# Side-chain replacements in a nanobody against a transcriptional repressor

The target is a transcriptional repressor from Oscillospiraceae: MKYSRQRELIYQTVLHNPIHPSADTVHALVRTQEPNISLGTVYRNLNLLADQGKLLRIRVPNGSDRFDGWTEGHTHILCTHCGQVFDIPFQDLPGLEKQIHGIPDFTVTGYQLLVEGVCGNCMDNQDKKA

The starting nanobody, numbered sequentially along its chain, is: EVQLLESGGGEVQPGGSLRLSCAASGFTDDDYNMHWYRQAPGKQREWVSTIRIADYTRYAESVKGRFTISRDNAKNTLYLQMSSLRAEDTAVYYCARSYNLSSVNKVWGQGTLVTVKP

The two are predicted to dock like this:
């Protein structure tokens, strides 16, 4: 892939802001240095970076994709009420790794794990709605 | 054939320092991510630190401020500078390489033992 100043800025923005940003969030952050950059350009570059494996694209059911440049030492949990994605301190599953290597007629290239739950803030608000 | 070889482990007193090296061979692409992991006796392997292209770095909370990851791309060598070592840092230290953020495609070294005497 040829160097692009805008793509490098988008990449740096995700790496320096490990908050699982959506394309909209990255766009807002990048505009402080590239005022005229379009959301479409940001989205295309995020997808290119994810397709190359330089970013993790976290697919959120019924929501916008999120992006992460840091996958080691944690996994992700989605709050099904507010839609935020959080890091949780979850080690690799050594038994799972072995199981996914032994699949006949496939070369396994990876996996993603997204845990689902309800965050503490949403549980508190849910109780108050009752 | 991608190969990773760790060195620099040994015995050290608490509060001491060590520098680990990981020599890489069999590839020349700078787009790979390099990692340090460790495994203490009877425990699962745990992540220590990652360095990405352009020297973006991240550390496990237990080592922040004490360990520094770095690399020399001209020599294809990854380093871990360890300072203020504690007994709980005793482990076999592994370097690893991944091209993608997928965990299943890592290349692992054989490990180097670090012992912090109580």
């Amino acid at each position: 892939m040829k160097y692009s100043r805008q793509r490098e800025l988008i990449y740096q923005t995700v790496l320096h802001n490990p908050i699982h940003p959506s394309a909209d969030t990255v766009h807002a952050l990048v505009r402080t240095q590239e005022p005229n950059i379009s959301l479409g350009t940001v989205y295309r570059n995020l997808n290119l970076l994810a397709d190359q494996g330089k970013l993790l694209r976290i697919r959120v059911p019924n929501g916008s994709d999120r992006f992460d440049g840091w996958t080691e030492g944690h996994t992700h949990i989605l709050c099904t009420h507010c839609g935020q994605v959080f890091d949780i301190p979850f080690q690799d599953l050594p038994g799972l790794e072995k199981q996914i290597h032994g699949i006949p007629d496939f070369t396994v290239t990876g996996y993603q794990l997204l845990v689902e739950g309800v965050c503490g803030n949403c549980m508190d608000n849910q109780d108050k709605k009752a | 054939e991608v190969q990773l070889l760790e060195s620099g482990g040994g015995e050290v007193q608490p509060g001491g320092s060590l520098r680990l090296s990981c020599a890489a061979s069999g590839f020349t692409d700078d787009d790979y991510n390099m990692h340090w992991y460790r495994q203490a006796p009877g425990k699962q392997r745990e992540w220590v630190s990652t360095i990405r292209i352009a020297d973006y770095t991240r550390y496990a909370e237990s080592v922040k401020g004490r360990f520094t990851i770095s690399r020399d791309n001209a020599k294809n060598t990854l380093y871990l500078q360890m300072s203020s070592l504690r007994a709980e840092d005793t482990a076999v230290y592994y370097c690893a390489r991944s091209y993608n953020l997928s965990s299943v495609n890592k290349v692992w070294g054989q490990g180097t033992l670090v012992t912090v005497k109580p």

All structures and effects described here come from computational prediction, not measurement, and may not reflect real binding.

Step 1. The replacements are T57S, N100S and L101G. The binder's Thr57 grazes target Trp70, Asn100 rests on target Gly53, and Leu101 lies against target Lys54, Leu55, Leu56, Gly69 and Thr71. Predicted binding strength is far lower than for the starting design. No reliable pose emerges, possibly because glycine removes packing and loosens the CDR3 loop.

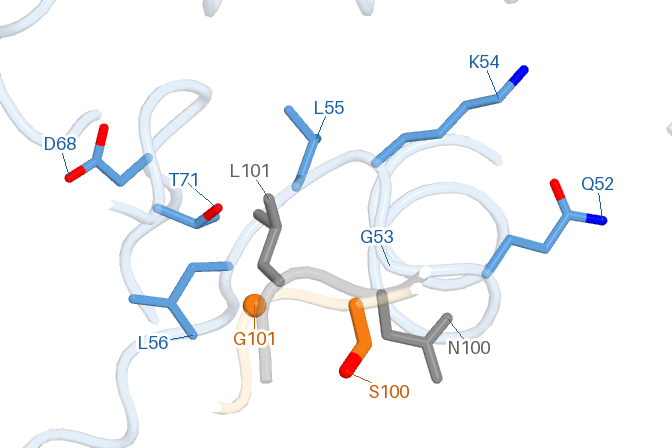
L101G and N100S near target Gly53, Lys54 and Leu56, with old side chains gray, new ones orange and target residues blue. Only one of the repeated predictions is pictured each time, with dashes for its possible hydrogen bonds; a bond that most other predictions lack is treated as absent in the text.

Step 2. L101P comes with V104S, which replaces a valine nestled against target Ile100, Thr109, Gly110 and Tyr111. Once both are made, the modelled interaction is severely undermined. The binder cannot be placed with confidence; proline may distort the loop, and serine may give up useful nonpolar contact.

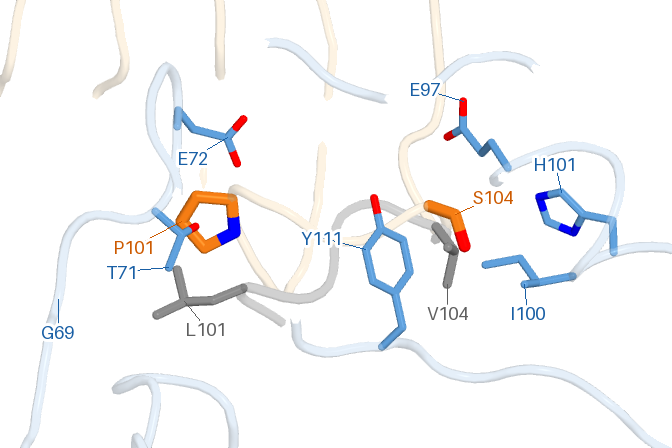
L101P and V104S, laid onto the earlier pose, near target Thr71, Ile100 and Tyr111.

Step 3. T57M, V104S and N105Q alter the threonine beside target Trp70, the same valine, and an asparagine that hydrogen-bonds to the backbone of target Thr109. Checked in silico, the set looks like a downgrade. Its pose is uncertain, although V104S, shared with step 2, is a plausible contributor.

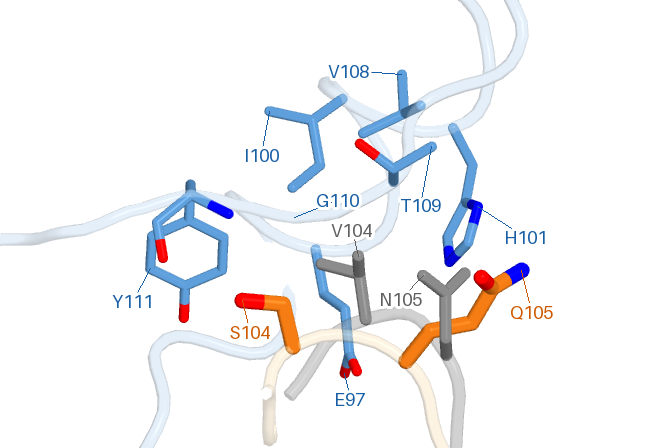
V104S and N105Q, laid onto the earlier pose, near target Thr109 and Tyr111.

Step 4. D31Y and L101T replace an aspartate salt-bridged to target Lys54 and the leucine lying against that same lysine. On a quick computational pass, the pair seems to hurt binding. Losing the charge pair could matter, but no dependable pose is available to show it.

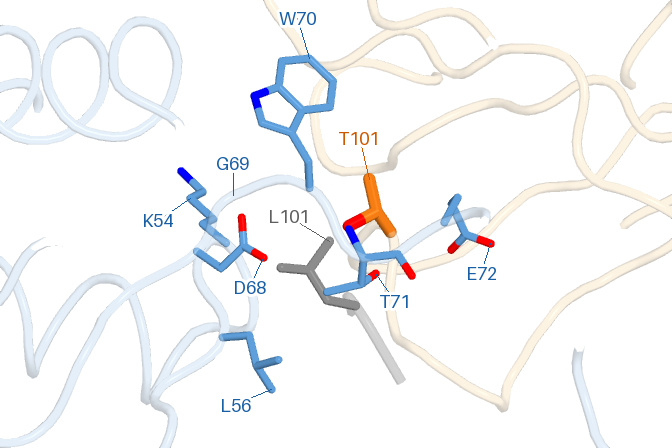
L101T, laid onto the earlier pose, near target Lys54, Leu56 and Thr71.

Step 5. R52K, L101S and N105R are made, still on the starting design. Arg52 touches target Tyr11 and Trp70 and bonds to the target backbone at Lys54 and Gly69; Leu101 and Asn105 sit as described above. Predicted binding strength is far higher, making this the best design so far. Lys52 keeps the Gly69 bond and meets target Leu15 and Trp70, Ser101 hydrogen-bonds to the target backbone at Gly53 and Lys54, and Arg105 leans on target Thr109. The binder's Gln44 and Ser103 also gain bonds to target backbone, while Arg58 loses its salt bridge to target Asp87. A small hydroxyl side chain may suit the exposed backbone near position 101, but no replacement can be credited alone.

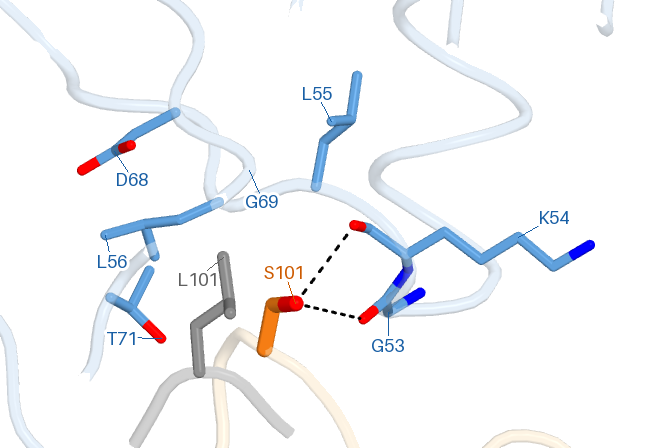
L101S near target Gly53, Lys54, Leu55 and Thr71.

Step 6. A54G and Y56L both fall in CDR2. Ala54 has no lasting contact, whereas Tyr56 hydrogen-bonds to target Gln12 and touches target Leu15 and Trp70. With these made, the predicted interaction is weakened. Leu56 contacts target Leu15, His16 and Trp70 but cannot make the hydrogen bond. That loss or glycine's flexibility could be responsible.

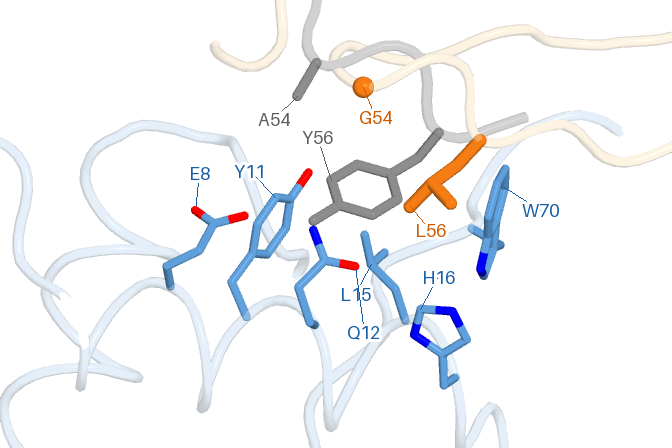
Y56L and A54G near target Gln12, Leu15, His16 and Trp70.

Step 7. N33D changes a CDR1 residue with no regular partner, and S103T a serine bonded to the backbone of target Thr109. In silico this looks like an upgrade, and both replacements are carried forward. Asp33 still lacks a partner and Thr103 only brushes Thr109, so the contacts do not explain the gain.

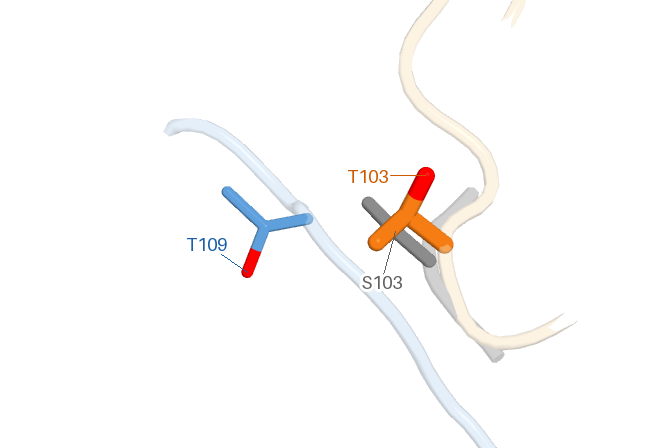
S103T beside target Thr109.

Step 8. N100G and R105L replace residues resting on target Gly53 and Thr109, respectively. A quick prediction suggests that they hurt binding. The pose shifts: Leu105 spreads over target Thr109, Gly110 and Tyr111, Gly100 makes only faint contact, and the binder's Thr50 leaves target Trp70. The added packing may not repay the losses elsewhere.

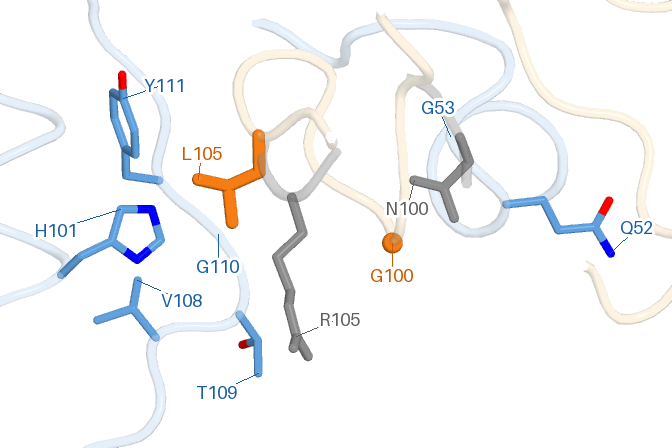
R105L and N100G near target Gly53, Thr109 and Tyr111.

Step 9. Y56I is paired with N100G. Tyr56 now hydrogen-bonds to target Glu8 and Gln12, and Asn100 touches target Gly53. Computed binding strength is lower than for the best design so far. Ile56 keeps packing but neither bond, and the binder's Ser101 loses backbone bonds to target Gly53 and Lys54, perhaps because the neighbouring glycine unsettles the loop.

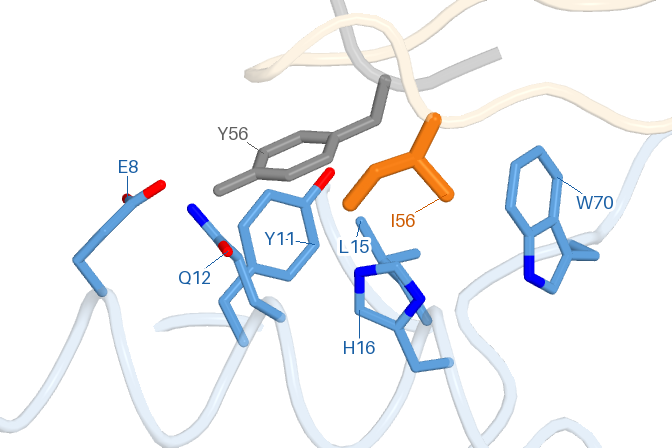
Y56I near target Glu8, Gln12, Leu15 and Trp70.

Step 10. K52R and V104L replace the lysine against target Leu15 and Trp70 and the valine against target His101, Val108, Gly110 and Tyr111. Once they are made, the expected interaction is greatly undermined. No trustworthy pose results. Both changes preserve chemistry but add bulk, so crowding is one possibility.

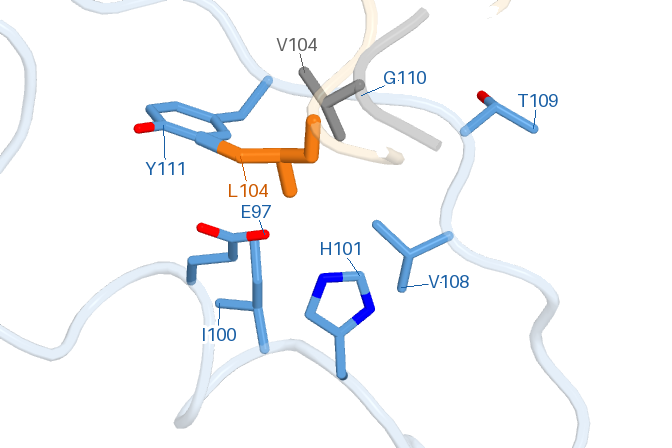
V104L near target His101, Val108 and Tyr111.

Step 11. D31K, Y56F and S98Y come together. Asp31 and Ser98 lightly touch target Lys54 and Glu72, respectively, while Tyr56 bonds to target Glu8 and Gln12. Checked in silico, the trio looks like a major downgrade. The pose is unresolved; repulsion between lysines, the missing hydroxyl at 56 or bulk at 98 could each contribute.

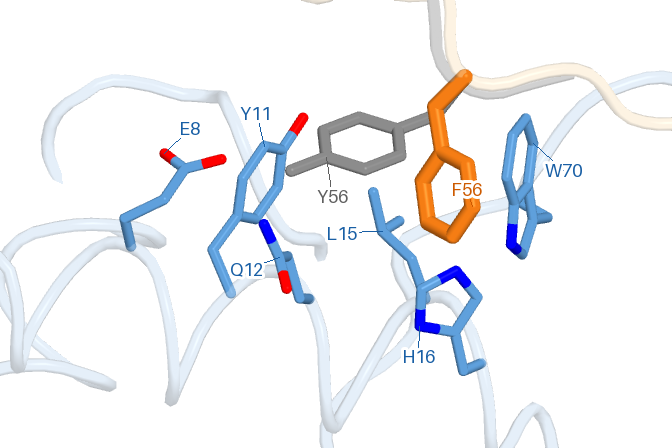
Y56F, laid onto the earlier pose, near target Glu8, Gln12 and Trp70.

Step 12. Y56L and R105Y replace that same tyrosine and the arginine on target Thr109. On a quick computational pass, they seem to hurt binding badly. Leu56 touches target Leu15, His16 and Trp70, but Tyr105 finds no stable partner. The binder's Asn100 and Ser101 also lose contacts with target Gly53, suggesting a loosened CDR3.

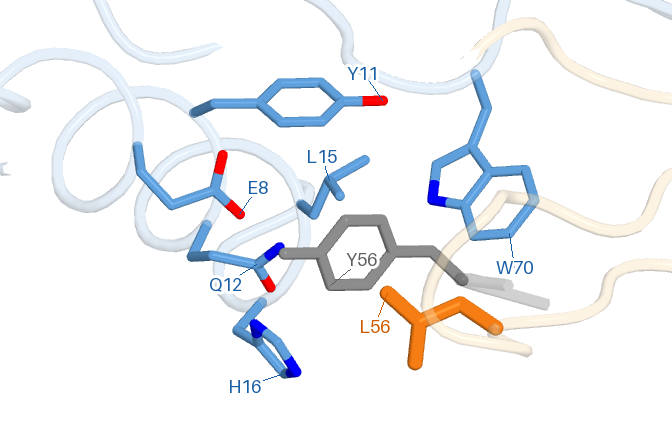
Y56L near target Gln12, Leu15, His16 and Trp70.

Step 13. Y56L, V104T and R105S change the tyrosine by target Gln12 and both residues lying around target Thr109. Predicted binding strength is far below that of the best design so far. In a shifted pose, Leu56 holds target Leu15 and Trp70, while Thr104 and Ser105 disengage. Small polar side chains may suit the Thr109 patch poorly.

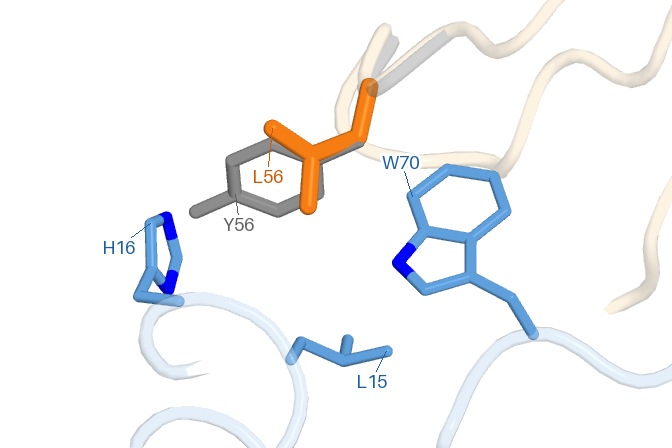
Y56L, with the old binder laid onto the new pose, near target Leu15, His16 and Trp70.

Step 14. Y56L and V104L replace the tyrosine bonded to target Gln12 and the valine whose backbone pairs with target Thr109. With both in place, the modelled interaction is much weakened. The pose moves, and Leu104 touches target Thr109, Gly110 and Tyr111 without the backbone bond. Together with step 10, this hints that leucine fits here less well than valine.

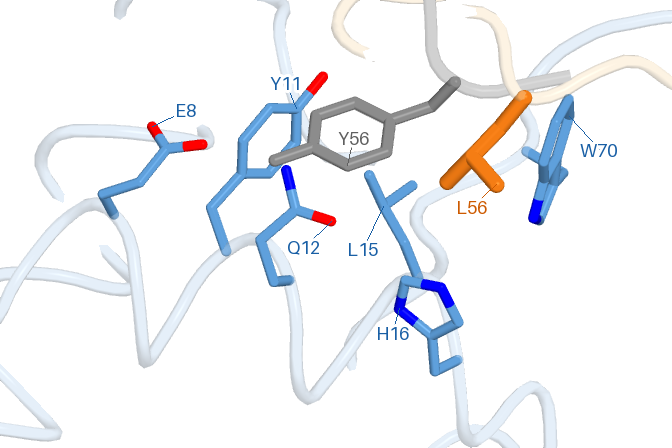
Y56L near target Tyr11, Gln12, Leu15 and Trp70.

Step 15. Y56L is combined with S98G, changing the tyrosine bonded to target Glu8 and Gln12 and the serine skimming target Glu72. In silico this looks like an upgrade, and it becomes the best design so far. Leu56 sits on target Leu15 and Trp70, and Gly98 has no lasting contact. As the pose shifts, the binder's Lys52 gains a hydrogen bond to target Tyr11, and Arg58 regains its salt bridge to target Asp87. Since Y56L fares worse in other combinations, glycine may allow a fit that suits leucine, though S98G is not tested alone.

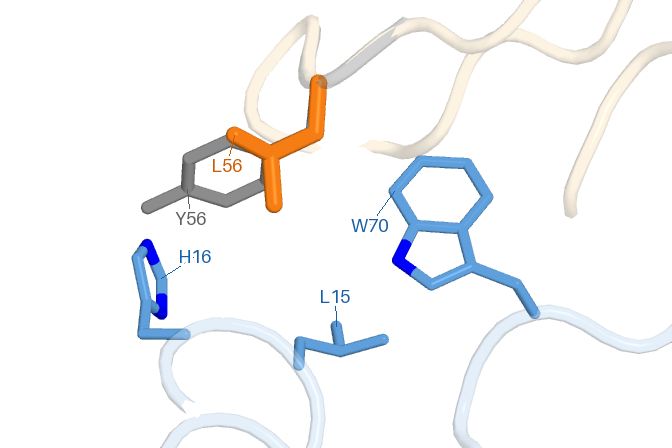
Y56L beside target Leu15, His16 and Trp70, with the old binder laid onto the new pose.

Step 16. The replacements are D33N, Y99A and R105K. Tyr99 lies against target Gly53 and Lys54, while Asp33 and Arg105 just reach target Tyr11 and Thr109, respectively. A quick prediction suggests that the set hurts binding greatly. The binder repositions: Ala99 meets target Thr71, Asn33 makes only glancing contacts, Lys105 makes no steady ones, and Lys52 loses its bond to target Tyr11. Removing the aromatic ring is a plausible cause, but it is not isolated.

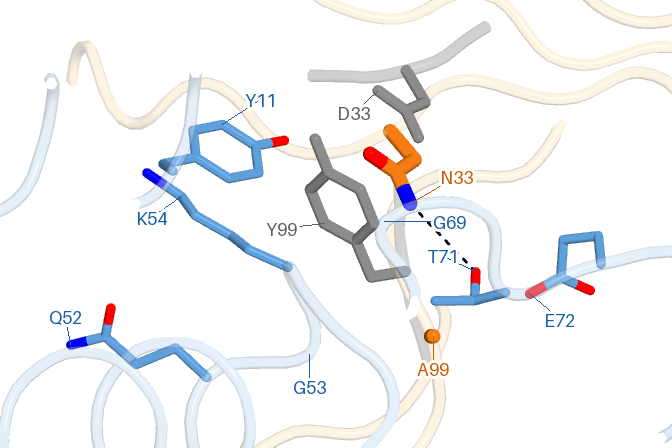
Y99A and D33N near target Tyr11, Gly53, Lys54 and Thr71.

The best design overall comes from step 15 and carries N33D, R52K, Y56L, S98G, L101S, S103T and N105R: EVQLLESGGGEVQPGGSLRLSCAASGFTDDDYDMHWYRQAPGKQREWVSTIKIADLTRYAESVKGRFTISRDNAKNTLYLQMSSLRAEDTAVYYCARGYNSSTVRKVWGQGTLVTVKP

It is predicted to bind far better than the starting design, with a confidently modelled interface.

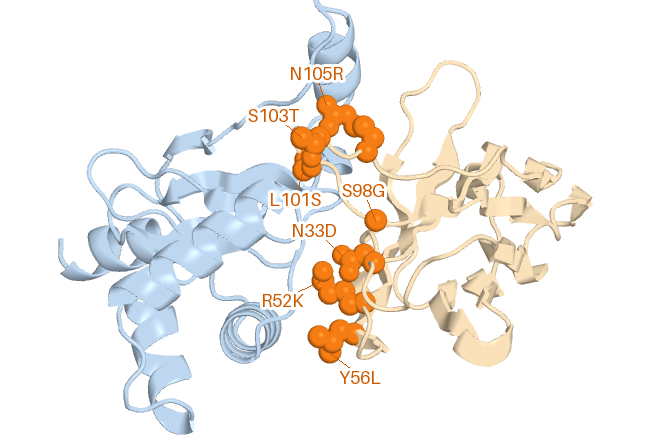
The whole final complex, with the target pale blue, the binder pale orange and side chains that differ from the start as orange spheres.

The predictions favor a binder that covers target Trp70 with Thr50, Lys52, Leu56 and Arg58. Lys52 combines packing with hydrogen bonds to target Tyr11 and the Gly69 backbone, and positively charged Arg58 pairs with target Asp87. Nonpolar Leu56 also reaches target Leu15, but comes out ahead only alongside Gly98. Target Glu72 is held by the binder's aromatic His35 and Trp47, the hydroxyl of Tyr37 and the charge of Lys106, none of which is varied here.

In CDR3, the predictions favor aromatic Tyr99 against target Gly53 and Lys54, and small, polar Ser101 beside target Gln52. They also favor keeping Val104 and Arg105, although neither is a firm contact in the final pose. They disfavor combinations with glycine, proline or threonine at binder position 101, glycine or serine at 100, or tyrosine at 98. Because every step changes several residues, each of these preferences remains an inference.